Substitutions in a minibinder against a mannitol-specific phosphotransferase IIA component

The target was the mannitol-specific phosphotransferase enzyme IIA component from Bacillota.

Target sequence: MSEILKKENIYLNCELEDKEAVIRRIGEIFVKDGYATDQYTRAMLEKEKVFNTAIGSSLAIPHGIESMKDQVLQSGIVVMTFPQGLPWGEQEIVKLVVGIAARGDEHIDILSNIATHCASEEETEKIIRSSRDEIYEFFAGV

Starting binder sequence: MSLSKEEIKEVVREVVEEGKGLAEEAFKEVLEYLDEVQKYPELQVLAVLVKAELKFNVDGPPYSSEEERKEQVRKVKEVLKKAIKELLQ

Folding the sequences together gives this model.
């Protein structure tokens, strides 16, 4: 799985949107690029209803509920930045959103790489100020 | 001090195994605990990764009794406390 992130799937300085609109757009990208079925979009929306995918440091990791993991066809991620902040649930504001479609245990390496670069607010702010090429190098990881 | 990727993955595996089947309220309590752990610079990567892995593996089970929820939280916290103690020696 050497191509979990394509440079064109790094969206910088996105306009302010609501959480559902962001998740639906990520789902459309996953379908278009062959990472997941259209049912995975519902899996991600259902996950956000069960509980919030914000994990601190202004970072959210939308992904589908475990029971629909079979809707993932190949592992892939989509990165979006929101320098002005995006409401993510009742009390969270995020600036970095990484949508995740992952097969099997492949999410572990994806999450490890994210955690290494986004463990604090300061680290997330560095990502937000980075170029598309730099973000690609941070998260495309092997 | 820096934690190796393999050491962090091992701790995460243990915590996630203990955290499978957490009720929603128990899960929220564990997340609040991890937010406190994340305040320590040497534990930030660990805390973020544990939170992310728990969110990947826990969709919130059906209703469980309050006593089951307390026991679930206790077990996860004990595994995490033991691992943190070993990593910080």
């Amino acid at each position: 799985m050497s191509e979990i992130l394509k440079k064109e799937n790094i969206y910088l300085n996105c306009e302010l949107e609501d959480k559902e609109a962001v998740i639906r757009r990520i789902g459309e990208i996953f379908v278009k690029d062959g990472y997941a079925t259209d049912q995975y979009t519902r899996a991600m929306l259902e996950k956000e209803k069960v509980f919030n995918t914000a994990i601190g440091s202004s970072l959210a990791i939308p992904h589908g509920i475990e029971s629909m993991k079979d809707q993932v066809l190949q592992s892939g991620i989509v990165v979006m930045t929101f320098p002005q902040g995006l409401p993510w649930g009742e009390q969270e504001i995020v600036k970095l959103v990484v949508g995740i479609a992952a097969r099997g245990d492949e999410h572990i390496d994806i999450l490890s790489n994210i955690a290494t670069h986004c463990a604090s607010e300061e680290e997330t702010e560095k990502i937000i100020r980075s170029s598309r090429d730099e973000i690609y190098e941070f998260f495309a990881g092997v | 001090m820096s934690l190796s990727k393999e050491e962090i993955k091992e701790v995460v595996r243990e915590v996630v195994e203990e955290g499978k089947g957490l009720a929603e309220e128990a899960f929220k309590e564990v997340l609040e605990y991890l937010d406190e752990v994340q305040k320590y610079p040497e534990l930030q990567v660990l805390a973020v990764l544990v939170k992310a892995e728990l969110k990947f593996n826990v969709d919130g089970p059906p209703y469980s009794s309050e006593e089951e929820r307390k026991e679930q939280v206790r077990k996860v916290k004990e595994v995490l406390k033991k691992a943190i103690k070993e990593l910080l020696q």

All structures and effects on binding described here were computed, not measured.

Changing binder phenylalanine 56 to alanine made the modelled interface deteriorate. From helix 3, the phenylalanine had rested against target Ile61, His63, Ile100, His107 and Leu111, whereas alanine reached only His63. A methyl group was probably too small to cover this partly hydrophobic patch. The starting design remained the running best.

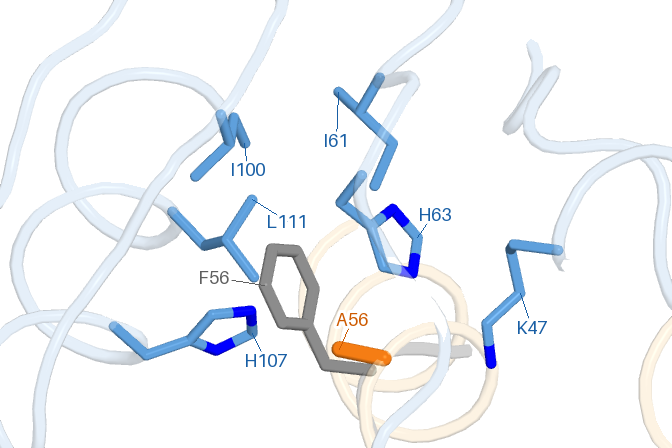
Phenylalanine 56 to alanine near target Ile61, His63, Ile100, His107 and Leu111, with the old side chain gray, the new one orange and target residues blue. Here and below, any dashes link polar atoms that lie close in one sampled model; the discussion ignores those that don't recur across predictions.

With binder phenylalanine 56 changed to aspartate, the modelled interface also deteriorated. Aspartate formed a salt bridge with target Lys47 and a hydrogen bond with His63, but gave up the other contacts of the ring, and binder Ala52 and Glu53 lost touch with target Leu111. The new polar bonds apparently could not replace the nonpolar packing.

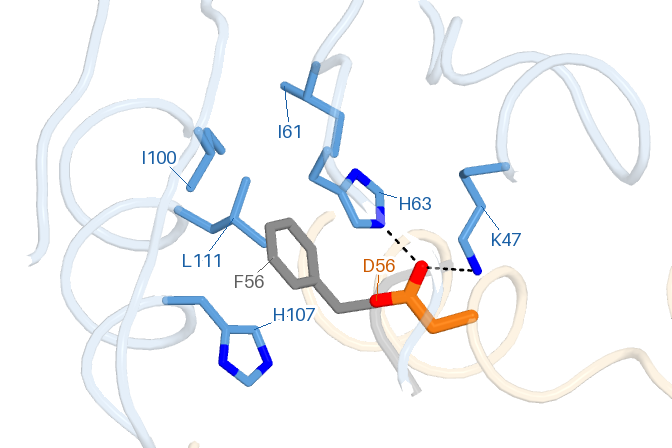
Phenylalanine 56 to aspartate, with target Lys47, His63, His107 and Leu111.

The next mutant combined binder phenylalanine 27 to leucine with glycine 60 to proline, and the modelled interface improved. Leu27, in helix 2, stayed against target Phe51. Loop residue Gly60 had made no steady contact, but Pro60 lay against target Val50 and Phe51, and binder Lys28 and Leu31 now met Phe51 too. Proline may have stiffened the loop while adding nonpolar surface, although neither substitution was tested alone. This mutant became the running best.

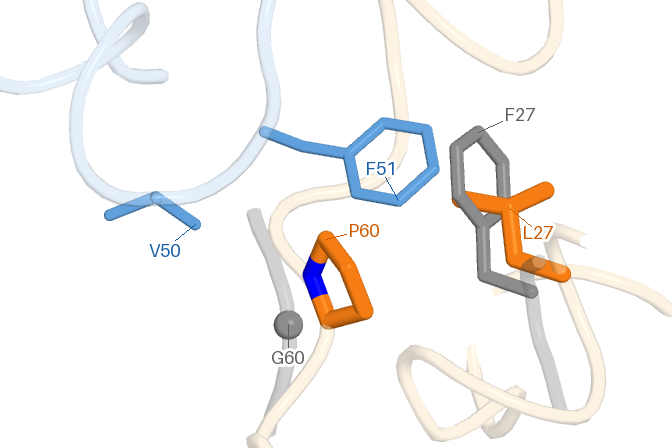
Phenylalanine 27 to leucine and glycine 60 to proline, with target Val50 and Phe51.

Substituting binder glutamine 44 to tyrosine caused the modelled interface to deteriorate sharply. The tyrosine, in helix 3, kept the contact with target Ala119 and added a hydrogen bond to Ser57, while binder Gln38 lost its hydrogen bonds to both. The ring may have crowded this site, but with gains and losses elsewhere, the contacts did not explain so large a decline.

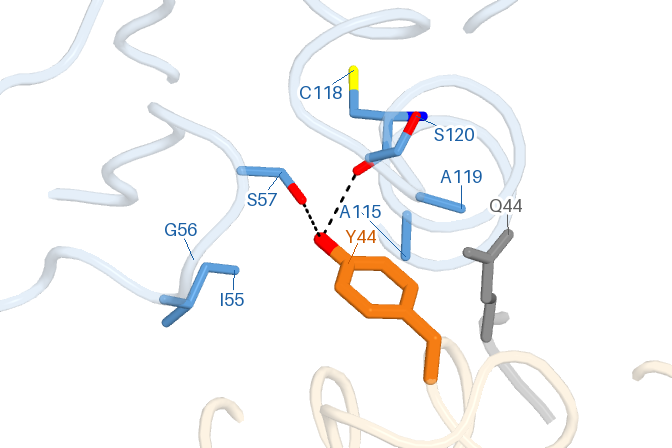
Glutamine 44 to tyrosine, with target Ile55, Ser57 and Ala119.

When binder aspartate 59 was changed to tyrosine, the modelled interface deteriorated. This loop aspartate had formed a salt bridge with target Lys47, touched Ile65 and hydrogen-bonded to the Glu66 backbone. Tyrosine met only Val50, and binder Glu24, Lys28 and Leu31 came away from target Phe51. A bulky neutral ring seemed a poor replacement for a carboxylate beside a lysine.

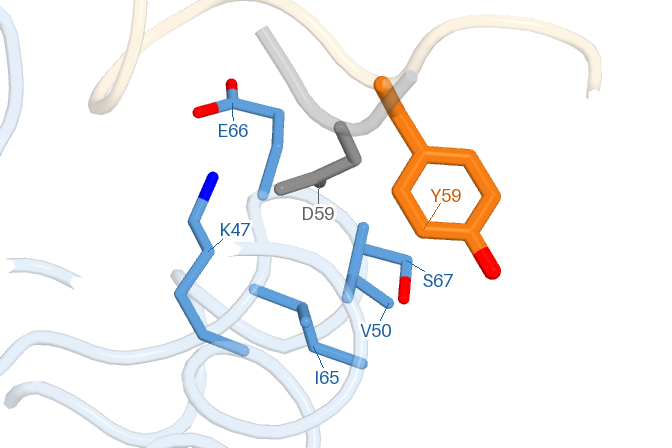
Aspartate 59 to tyrosine, with target Lys47, Val50, Ile65 and Glu66.

Binder leucine 49 to glutamate, in helix 3, improved the modelled interface. Leucine had contacted target Leu111 and Ala115, and glutamate lay against Ser112 and Ala115 instead. No new polar bond appeared, and the backbone of binder Phe56 lost a hydrogen bond to target His63, so the contacts offered no clear reason for the gain. Glu49 was carried into the running best.

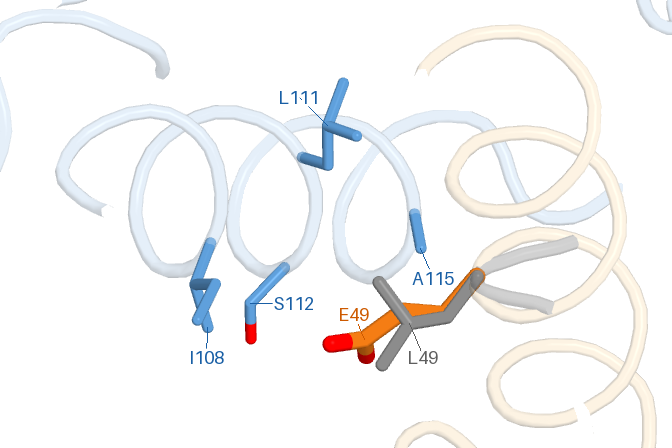
Leucine 49 to glutamate, with target Leu111, Ser112 and Ala115.

After binder glutamate 49 to glutamine and phenylalanine 56 to asparagine were introduced together, the modelled interface deteriorated greatly. Gln49 added a hydrogen bond to the target Ile108 backbone and a contact with Leu111. Asn56 retained target His63 and Leu111 but did not reach Ile100 or His107. The result resembled those for other small residues at position 56, though a contribution from Gln49 could not be excluded.

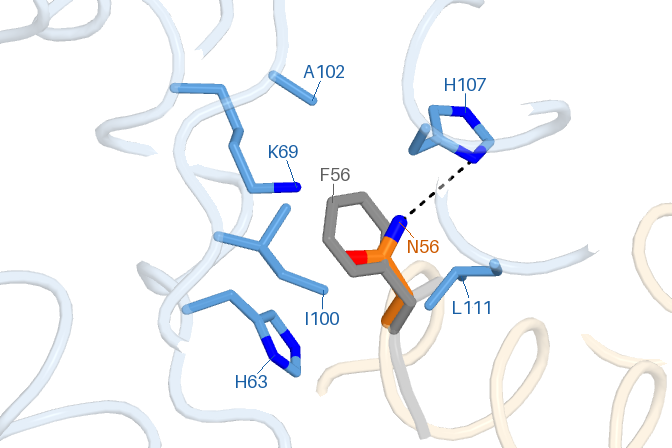
Phenylalanine 56 to asparagine, with target His63, Ile100, His107 and Leu111.

Pairing binder valine 45 to serine with lysine 55 to methionine, both in helix 3, led the modelled interface to deteriorate markedly. Serine traded packing against target Ala115 and Thr116 for a hydrogen bond to the Ala115 backbone. Lys55 had lain along the target loop from Phe51 to Ile55, hydrogen-bonding to the backbone of Asn52 and Ala54. Methionine, which has no amino group, lost these bonds and, within that stretch, touched only Thr53 and Ile55. Either substitution, or both, could have been responsible.

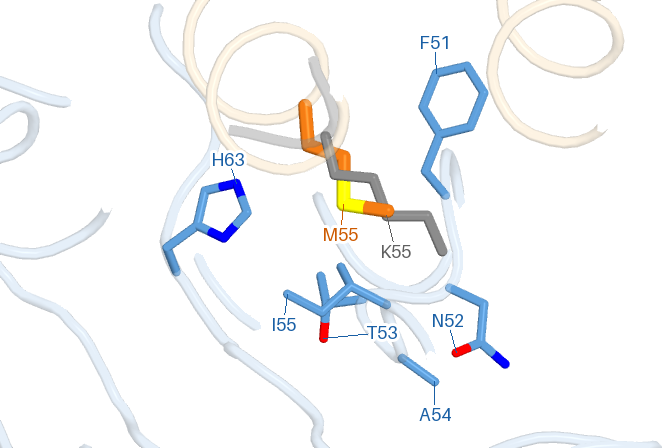
Lysine 55 to methionine, with target Phe51, Asn52, Thr53, Ala54 and Ile55.

On its own, binder valine 45 to aspartate made the modelled interface deteriorate. Where valine had sat against target Ala115 and Thr116, aspartate only grazed them and Ala119. This small, mostly nonpolar surface probably offered a carboxylate nothing to pair with.

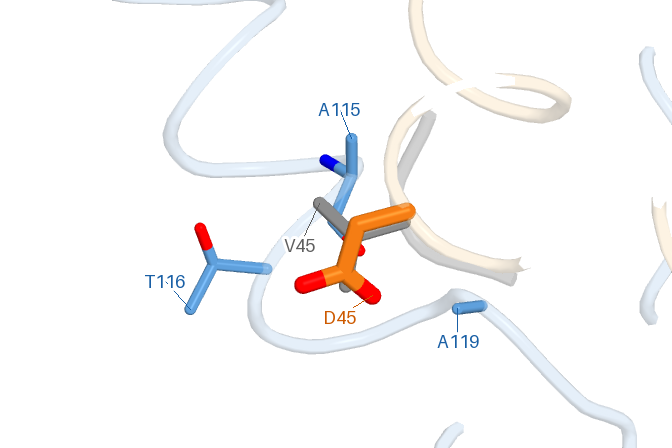
Valine 45 to aspartate, with target Ala115, Thr116 and Ala119.

In the binder aspartate 59 to phenylalanine mutant, the modelled interface deteriorated steeply. The interactions with target Lys47, Ile65 and Glu66 disappeared, and the ring merely brushed Val50. As with tyrosine, the likely cost was the loss of a charged anchor with little packing in return.

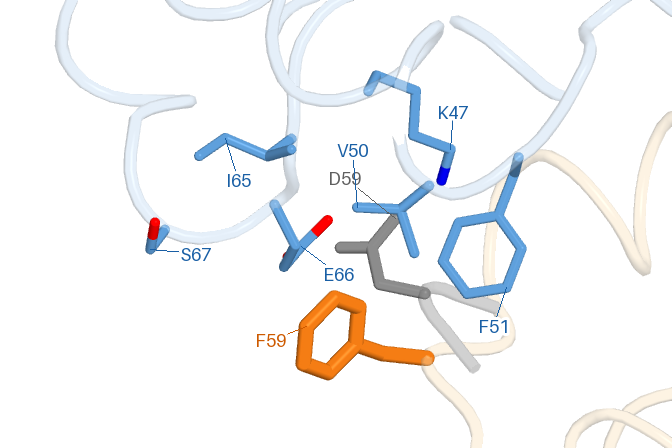
Aspartate 59 to phenylalanine, with target Lys47, Val50, Ile65 and Glu66.

Binder glutamine 38 to glutamate, in helix 2, left the modelled interface essentially unchanged in quality. The hydrogen bonds to target Ser57 and the Ala119 backbone were lost, while binder Gln44 gained a contact with Ala119. Those bonds therefore seemed dispensable or easily offset. The running best kept Gln38.

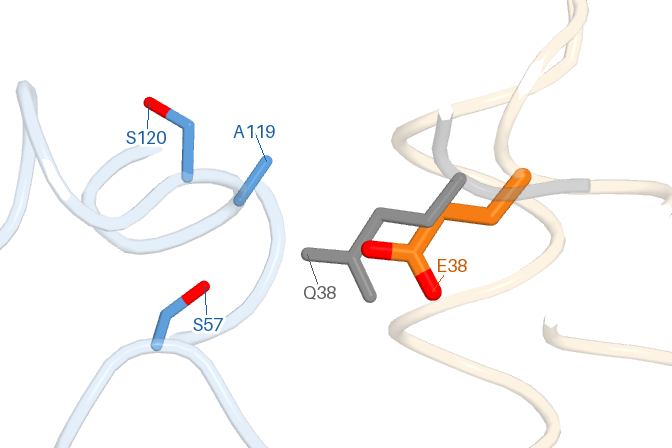
Glutamine 38 to glutamate, with target Ser57, Ala119 and Ser120.

A mutant carrying binder leucine 27 to threonine and leucine 31 to glutamate saw the modelled interface deteriorate. Both new residues still touched target Phe51, but their helix 2 neighbours Glu24 and Lys28 no longer did. More polar side chains probably covered the aromatic ring less well, although their separate effects were unknown.

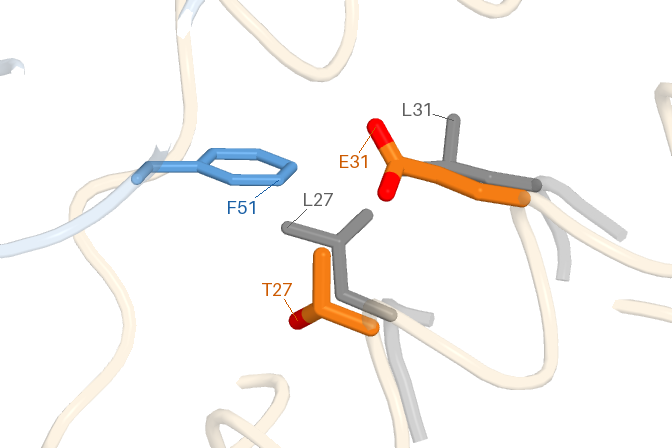
Leucine 27 to threonine and leucine 31 to glutamate, with target Phe51.

With binder phenylalanine 56 changed to leucine, the modelled interface fared about the same. Leucine preserved the contacts with target His63, His107 and Leu111 and gave up Ile100. A sizeable aliphatic group could apparently stand in for the ring. The running best was not replaced.

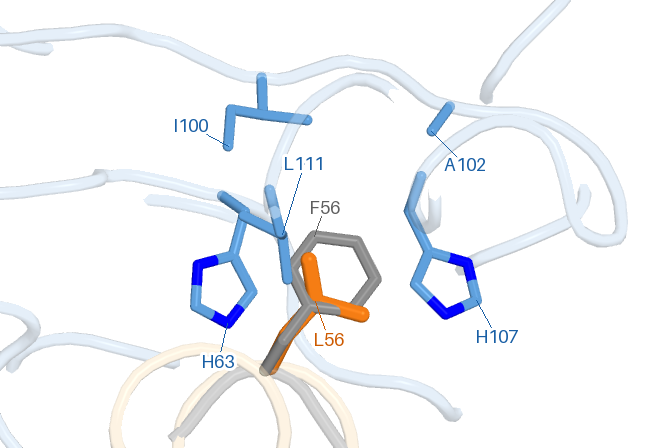
Phenylalanine 56 to leucine, with target His63, Ile100, His107 and Leu111.

Combining binder lysine 9 to methionine with aspartate 59 to tyrosine made the modelled interface deteriorate severely. Lys9, in helix 1, had leaned on target Ile108 and formed a salt bridge with Asp109, whereas methionine scarcely reached Ile108. Tyr59 touched target Glu66 but had no salt bridge to Lys47. Tyrosine alone had been less damaging, which suggested a role for Lys9, but that comparison was made in an earlier background.

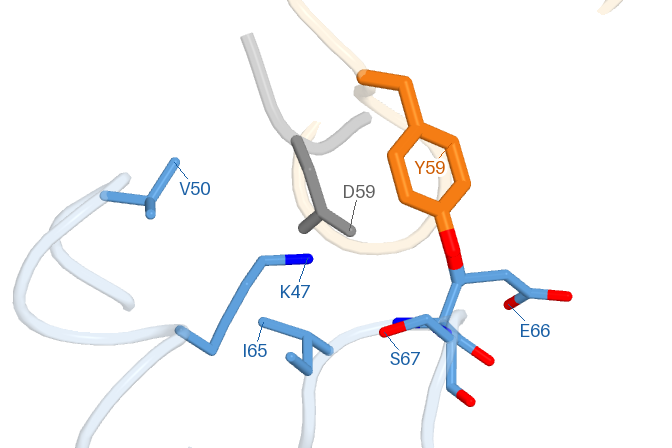
Aspartate 59 to tyrosine, with target Lys47, Ile65 and Glu66.

Changing binder phenylalanine 56 to tyrosine improved the modelled interface. The ring stayed against target His63, His107 and Leu111, lost Ile100, and gained both packing and a backbone hydrogen bond with Lys69. Tyrosine probably supplied the necessary bulk while its hydroxyl suited the polar edge of the site. This mutant became the running best.

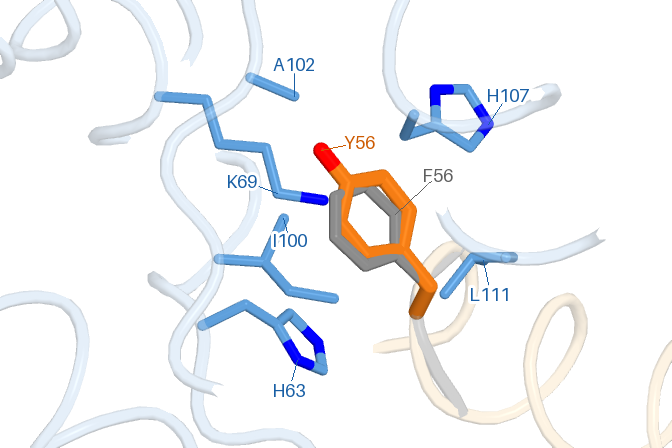
Phenylalanine 56 to tyrosine, with target His63, Lys69, His107 and Leu111.

Binder glutamate 53 to phenylalanine, in helix 3, made the modelled interface deteriorate substantially. Glutamate had hydrogen-bonded to target His107 and touched Leu111. The ring lay against His107, Ile108 and Leu111 but could not make that bond, and binder Ala52 lost contact with target Leu111. Added hydrophobic surface apparently did not compensate for the missing polar partner.

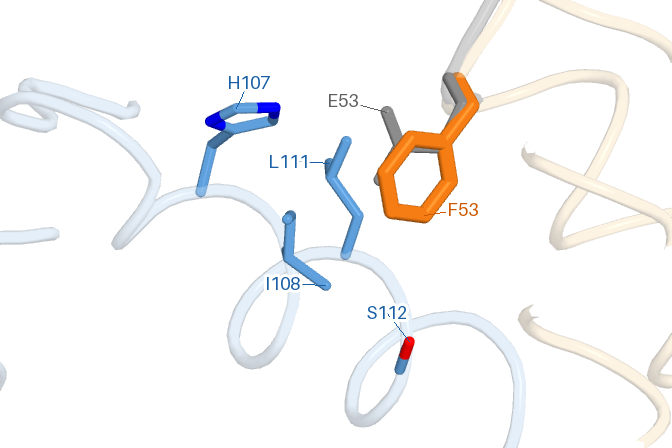
Glutamate 53 to phenylalanine, with target His107, Ile108 and Leu111.

The best design overall carried Leu27, Glu49, Tyr56 and Pro60. Its modelled interface was confidently predicted and greatly improved over that of the starting design.

Final binder sequence: MSLSKEEIKEVVREVVEEGKGLAEEALKEVLEYLDEVQKYPELQVLAVEVKAELKYNVDPPPYSSEEERKEQVRKVKEVLKKAIKELLQ

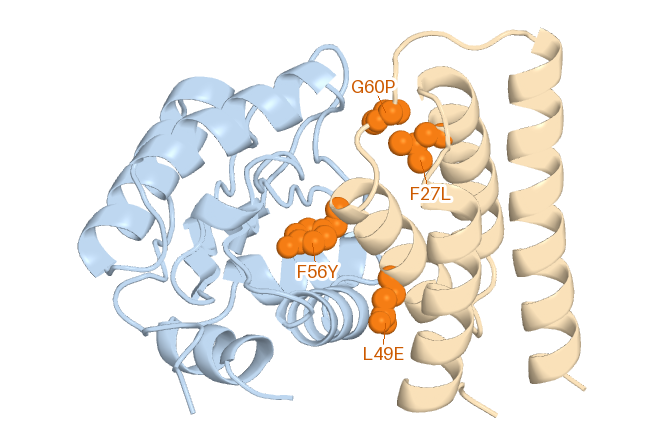
The final complex, with the target pale blue, the binder pale orange and the side chains that differ from the start as orange spheres.

The predictions favored a large, mostly nonpolar residue at binder position 56, against target His63, His107 and Leu111. Tyrosine did best, with phenylalanine and leucine next. They also favored nonpolar cover for target Phe51 from binder Leu27, Leu31 and Pro60, and valine at binder position 45 against target Ala115 and Thr116. Around this packing, the preferred binder residues were acidic: Asp59 for target Lys47, Glu53 for target His107, and Glu49 beside target Ser112. Binder Lys55, along the target Phe51 loop, and Lys9, paired with target Asp109, appeared worth keeping, although each was changed only alongside another residue. The predictions disfavored small side chains at binder position 56, aspartate at 45, and aromatic rings at 44, 53 and 59.